Scientist: The target is the transcriptional coactivator p15 (PC4) C-terminal domain-containing protein from Alphaproteobacteria.

Target sequence: MSDEKNRPVQTFRDGNLKVAIWENTREDKTAYSVQFRRSYRDPDGQPREADTYYAGDLLRLSRLATQSYDRIGELRRADQSKMKPGRTSGHDQDRDR

Starting minibinder: SSEEAKENLKELKNLSKKQKKAFEEVTAAGAKGDNKKVKKIVDKMTDKKLVKVFAMTARILAFMNSYSKKLHKGFKDAADILEKKLKKM

In silico complex, binder last:
Amino acid sequence: MSDEKNRPVQTFRDGNLKVAIWENTREDKTAYSVQFRRSYRDPDGQPREADTYYAGDLLRLSRLATQSYDRIGELRRADQSKMKPGRTSGHDQDRDR
Amino acid sequence: SSEEAKENLKELKNLSKKQKKAFEEVTAAGAKGDNKKVKKIVDKMTDKKLVKVFAMTARILAFMNSYSKKLHKGFKDAADILEKKLKKM
Repeated sequence: MSDEKNRPVQTFRDGNLKVAIWENTREDKTAYSVQFRRSYRDPDGQPREADTYYAGDLLRLSRLATQSYDRIGELRRADQSKMKPGRTSGHDQDRDR
Repeated sequence: SSEEAKENLKELKNLSKKQKKAFEEVTAAGAKGDNKKVKKIVDKMTDKKLVKVFAMTARILAFMNSYSKKLHKGFKDAADILEKKLKKM
């Protein structure tokens, strides 16, 4: 199932800015990471990517970051639901721990 | 926090032209680690809701840029300044 090279579980784009959300699951634990990239063409017309930003990029970057943060929250809630809320709830609230 | 992030995103999409310019100035200063400039801009802000939006956004940017010590510290410090302003309002 995950024998292909890593693929993002989600991407968002705003013009030449993009974000990729990556998932890493080990021992039943899921972690999410975020990668931001800016694409542009240099003076010779060649496509390039950068991980630095101009001031004019920052609002779009901020919206992408906020969107990614929200999406990760959704993914974590979905992961929690697959672990069955009753089991988690009963374990936390059960007096005979 | 997910609900707060969704609300914050709506606010970022609906900034006025003047508010977008202020946001870009604060955020650019934060990215450079220019805390003096961040504080100068933030001290002049009078809209509590906008300060709250800028603060949450700076905190998110710090968290999402932990791979860069410069960007992480700059956005973290900017968030601290905005949050301190918010507490006084």

Every effect rests on a model's score for a predicted interface, so structures and outcomes alike are computed, not measured.

What does L12T do in the binder's first helix?

Colleague: It is predicted to be harmful. Leu12 rests against the target's Leu59, Ser62 and Arg63, whereas the threonine variant cannot be placed reliably. A shorter, more polar side chain probably covers that helical surface less well. The starting design remains the incumbent.

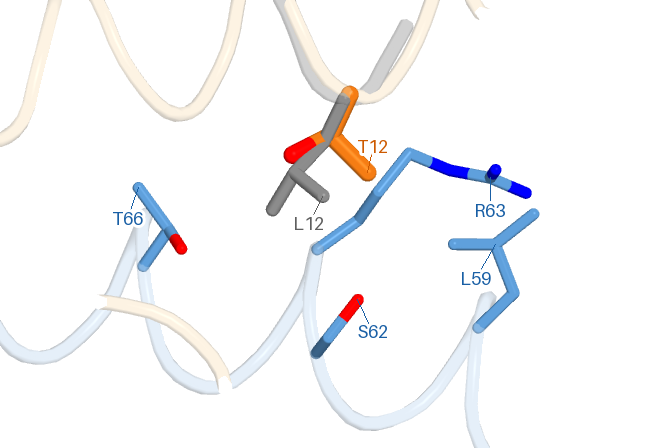
L12T, with the old side chain gray, the new one orange, and target residues Leu59, Ser62, Arg63 and Thr66 blue. Only one of the repeated predictions is pictured each time, with dashes for its possible hydrogen bonds; the text goes by what most predictions agree on, which may be fewer bonds.

Scientist: What about L9P, a turn earlier?

Colleague: That is inferior by the score, so leucine stays. Leu9 lies along the target's Arg63, Thr66 and Gln67, and with proline the docking becomes uncertain. Proline lacks a backbone amide hydrogen and may disrupt the helix as well as the packing.

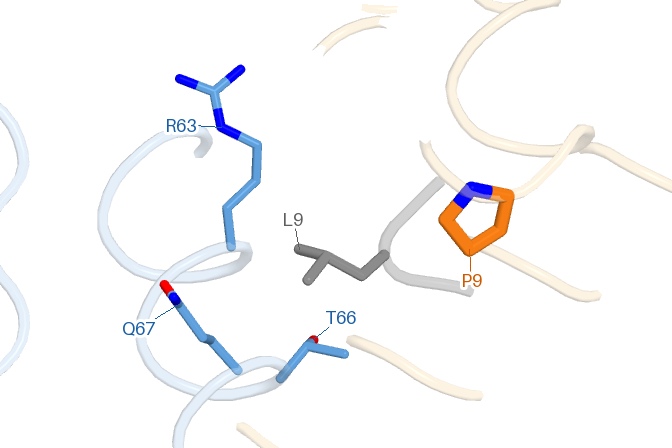
L9P laid onto the earlier design's pose, beside target Arg63, Thr66 and Gln67.

Scientist: How does I60F fare in the fourth helix?

Colleague: The prediction is that it harms the design, and Ile60 is retained. Isoleucine fits against the target's Ala65, Thr66 and Tyr69, while the variant has no dependable arrangement. Both side chains are hydrophobic, so the ring's size or shape is the likely problem.

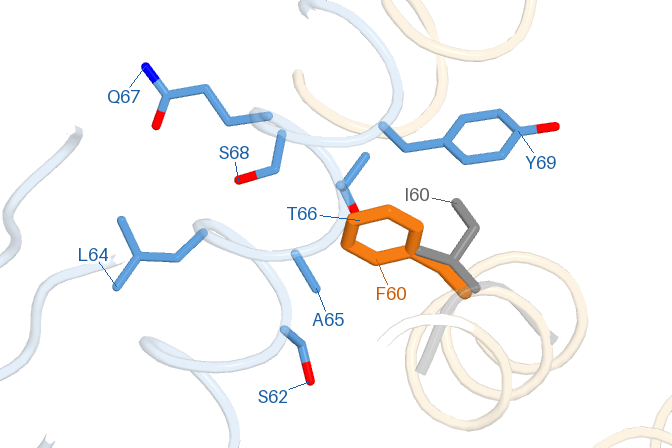
I60F superimposed on the earlier pose, with target residues including Ala65, Thr66 and Tyr69.

Scientist: And M64Q, one turn along?

Colleague: By the score it is inferior, so it is dropped. Met64 touches Val34 and Phe36 on a target strand and Tyr69 on a target helix. With glutamine, the complex is no longer modelled confidently. Its length is similar, but its polar amide presumably suits these hydrophobic neighbours poorly.

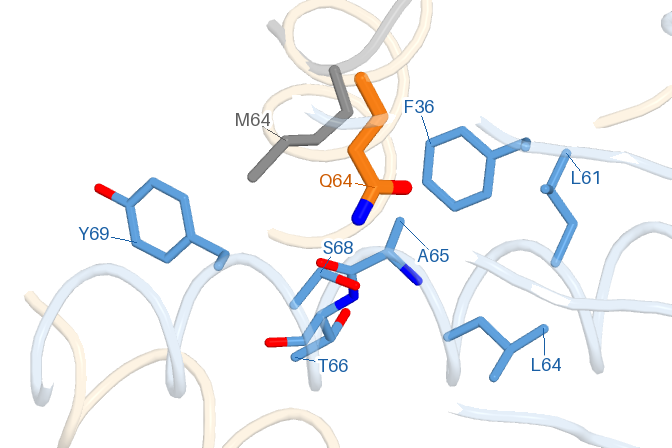
M64Q overlaid on the earlier pose, with target residues including Phe36, Ala65 and Tyr69.

Scientist: The next step is Y67F, in a binder loop. What happens?

Colleague: It is predicted to be harmless, though no help. Neither ring makes a lasting target contact in this design, which may be why the hydroxyl is dispensable. The incumbent keeps Tyr67.

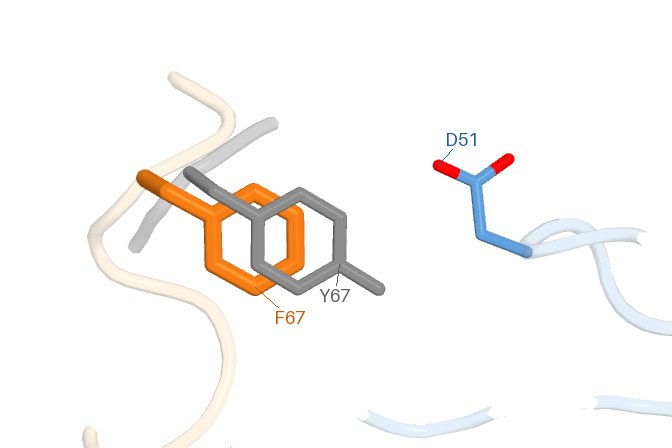
Y67F, shown with target Asp51.

Scientist: What does A31M do in the second helix?

Colleague: That mutation is superior by the score. Alanine has no consistent contact, while methionine reaches the target's Leu58. The longer, flexible side chain probably covers hydrophobic surface that a methyl group leaves exposed. This variant becomes the incumbent.

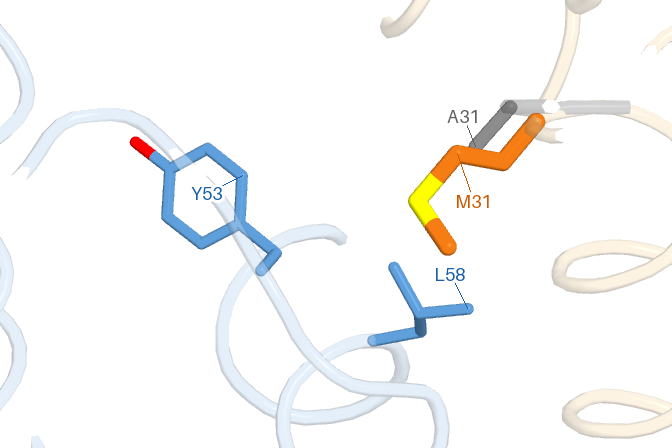
A31M beside target Tyr53 and Leu58.

Scientist: And M31D at that same position?

Colleague: It is predicted to be very harmful, so Met31 stays. Methionine leans on target Leu58, but the aspartate variant has no trustworthy placement. A short, charged side chain would be costly to bury against leucine. Together with alanine, this suggests the position needs both reach and nonpolar character.

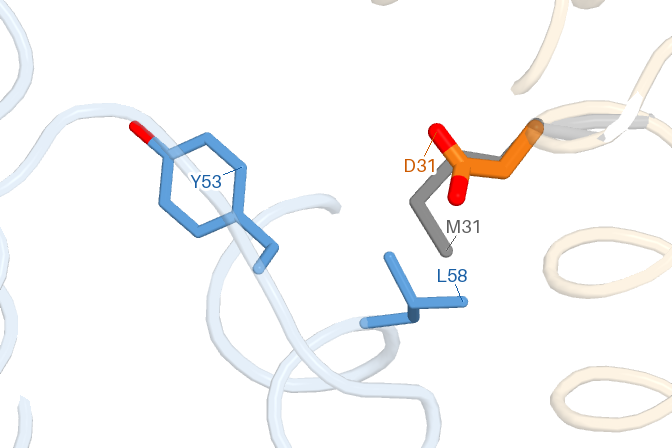
M31D laid onto the earlier pose, near target Tyr53 and Leu58.

Scientist: Back in the first helix, what comes of K6G?

Colleague: The score is essentially unchanged. Lys6 lies against the target's Asp70 and forms a salt bridge with Glu74, whereas glycine only grazes Asp70. Salt bridges exposed to water often contribute little, which may apply here. Lysine is kept.

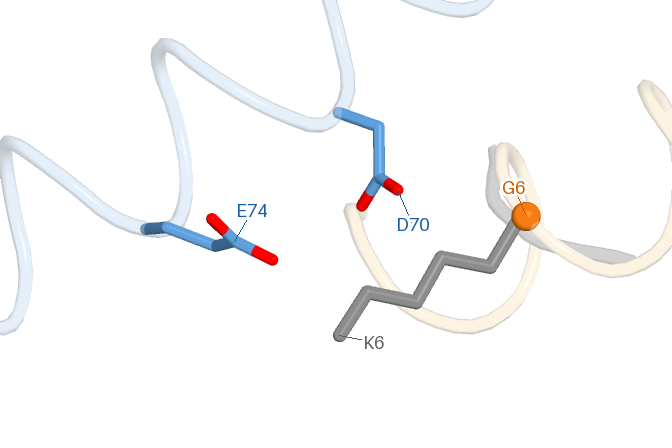
K6G with target Asp70 and Glu74.

Scientist: How about T27F, a turn before the binder's Met31?

Colleague: It is far superior by the score and joins the incumbent. Threonine and phenylalanine both contact target Leu58, but the ring probably buries it more fully. The binder's Phe23 now meets Leu58 too, while its Thr57 loses contact with target Ser62. The binder's second helix seems to be forming a hydrophobic cluster around that leucine.

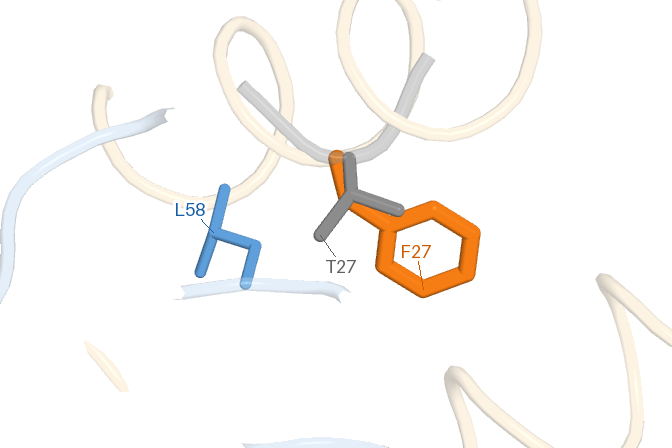
T27F next to target Leu58.

Scientist: What does M64F give in the fourth helix?

Colleague: A neutral result by the score, so Met64 remains. Phenylalanine keeps the contacts with target Val34, Phe36 and Tyr69 and adds Ala65, Ser68 and Ile72. Touching more residues need not improve a design. Given the glutamine result, hydrophobic character seems to matter more here than extra bulk.

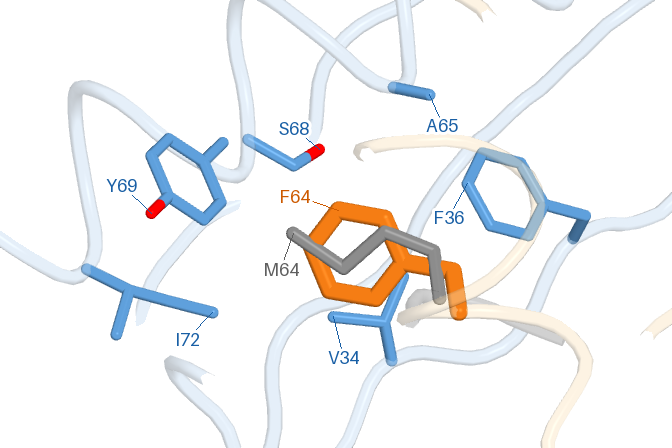
M64F among target Val34, Phe36, Ala65, Ser68, Tyr69 and Ile72.

Scientist: And its neighbour, N65F?

Colleague: That is predicted to be very helpful, and it is carried forward. Asparagine has no stable partner on the target, whereas phenylalanine nestles against Phe36, Tyr53 and Leu61, plausibly filling a hydrophobic patch. The binder's Tyr67 also gains contacts with target Val34 and Gln35, plus a hydrogen bond to the backbone of Phe36, so some of the benefit may come through that loop. Meanwhile, binder Leu61 loses touch with target Leu61.

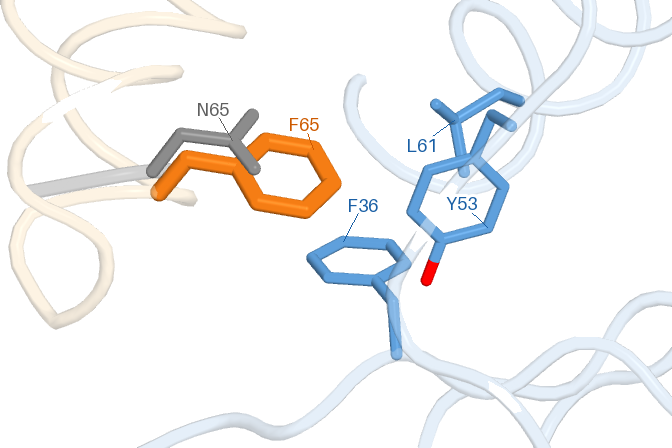
N65F with target Phe36, Tyr53 and Leu61.

Scientist: What happens with F27W in the second helix?

Colleague: It is far inferior by the score, and Phe27 stays. Tryptophan still meets target Leu58, but binder Ala28 loses its contact with target Ala55, and binder Lys6 its salt bridge to target Asp70. The larger ring may push the binder out of position. Threonine seems too small or polar here, and tryptophan too bulky.

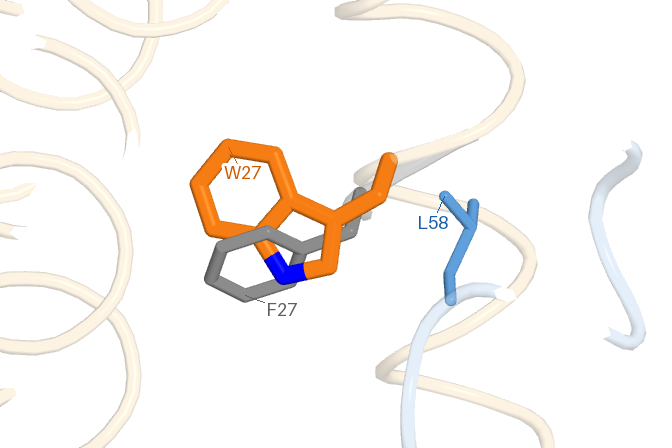
F27W beside target Leu58.

Scientist: And E24D, in the same helix?

Colleague: This step is predicted to be harmless, with no gain. Glutamate only brushes the target's Ala55, Gly56 and Leu58, and aspartate similarly skims Ala55 and Leu59. Shortening a peripheral side chain while preserving its charge probably disturbs little. Glu24 is retained.

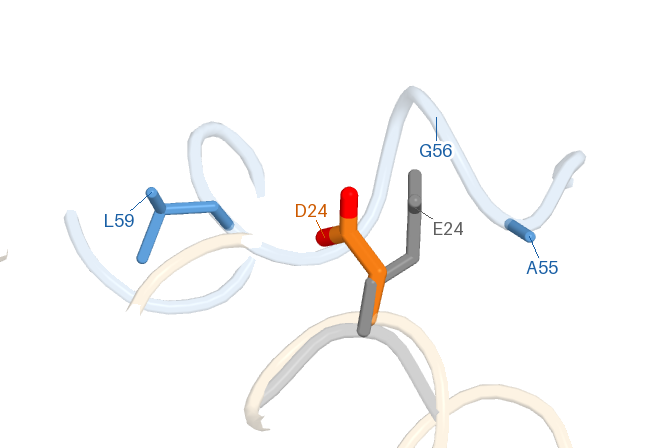
E24D near target Ala55, Gly56 and Leu59.

Scientist: What about F23I, next door?

Colleague: It scores about level with the incumbent, which keeps Phe23. The ring spans target Leu58, Leu59 and Ser62, while isoleucine holds only Leu59. Binder Thr57 regains target Ser62, and binder Leu61 trades Ser62 for the target's Leu61 and Ala65. That repacking may compensate for the smaller side chain.

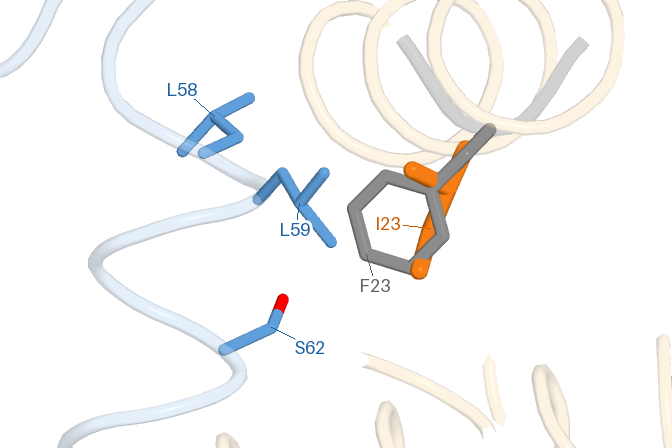
F23I with target Leu58, Leu59 and Ser62.

Scientist: How does F65L fare in the fourth helix?

Colleague: The prediction is no real change, so Phe65 remains. Leucine keeps target Phe36 but gives up Tyr53 and Leu61, and the binder's own Leu61 picks up the latter. Set against asparagine, this suggests a sizeable hydrophobic side chain matters here, though it need not be aromatic.

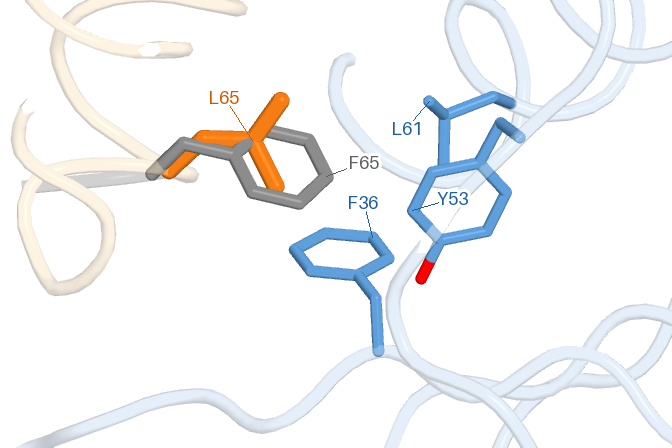
F65L beside target Phe36, Tyr53 and Leu61.

Scientist: What does L71W do in the fifth helix?

Colleague: It is predicted to be harmful and is set aside. Leucine makes only glancing contact with target Tyr53, while tryptophan settles on Thr52 and Tyr53. However, binder Met64 loses target Ala65, and binder Tyr67 loses target Val34 and Gln35. The new packing may come at the expense of more useful contacts.

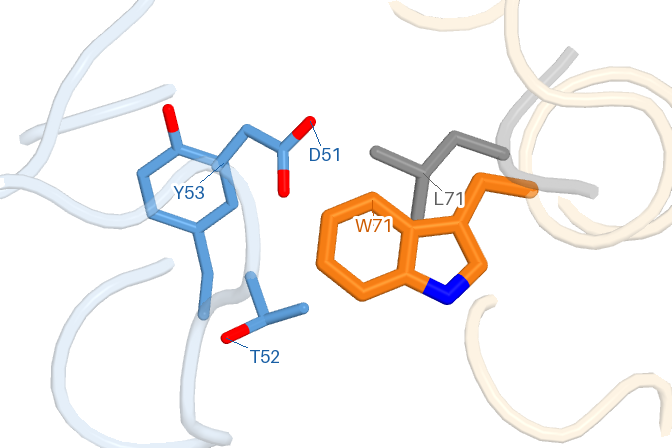
L71W with target Asp51, Thr52 and Tyr53.

Scientist: And K13W, in the first helix?

Colleague: The score hardly moves, and Lys13 stays. Lysine scarcely reaches target Arg63, whereas tryptophan lies against it. Aromatic rings can pair well with arginine, so the contacts do not explain the lack of benefit.

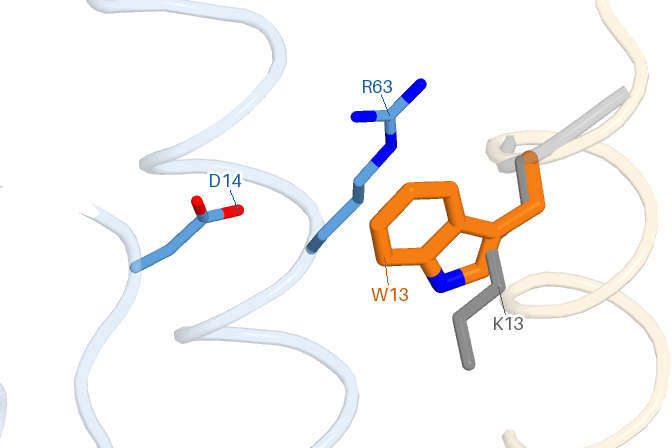
K13W shown with target Asp14 and Arg63.

Scientist: What comes of L9M in that helix?

Colleague: It is predicted to be harmless but offers no advantage, so Leu9 is kept. Methionine touches the same target residues, Arg63, Thr66 and Gln67. Unlike proline, it is comfortable within a helix, which probably lets it stand in for leucine.

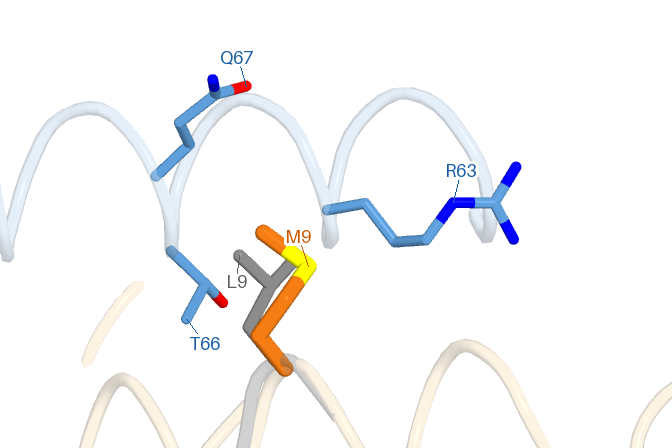
L9M alongside target Arg63, Thr66 and Gln67.

Scientist: Which design is best overall?

Colleague: The one carrying T27F+A31M+N65F. It is far superior to the start by the score, and its interface is predicted with confidence.

Its sequence is: SSEEAKENLKELKNLSKKQKKAFEEVFAAGMKGDNKKVKKIVDKMTDKKLVKVFAMTARILAFMFSYSKKLHKGFKDAADILEKKLKKM

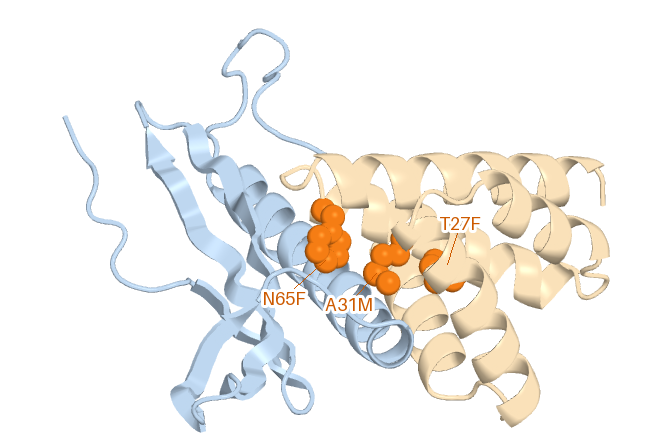
The whole final complex, with the target pale blue, the binder pale orange, and the side chains changed by T27F+A31M+N65F as orange spheres.

Scientist: So what does this target want from a binder?

Colleague: The predictions favor well-fitted hydrophobic side chains on two neighbouring patches. Around target Leu58, they favor phenylalanine at binder position 27 and methionine at 31, with either phenylalanine or isoleucine at 23. Around target Phe36, they favor methionine or phenylalanine at binder position 64 and phenylalanine or leucine at 65. In the best design, binder Tyr67 also lies along that target strand.

The target helix running through Leu59 to Tyr69 is best served by leucine or methionine at binder position 9, leucine at 12 and isoleucine at 60. Binder positions 6, 13 and 24 tolerate the mutations tried.

The predictions argue against polar or charged replacements at binder positions 12, 31 and 64, proline at 9, and oversized rings such as phenylalanine at 60 or tryptophan at 27 or 71. Added bulk is favored where it appears to cover hydrophobic target surface while leaving the surrounding interface largely intact.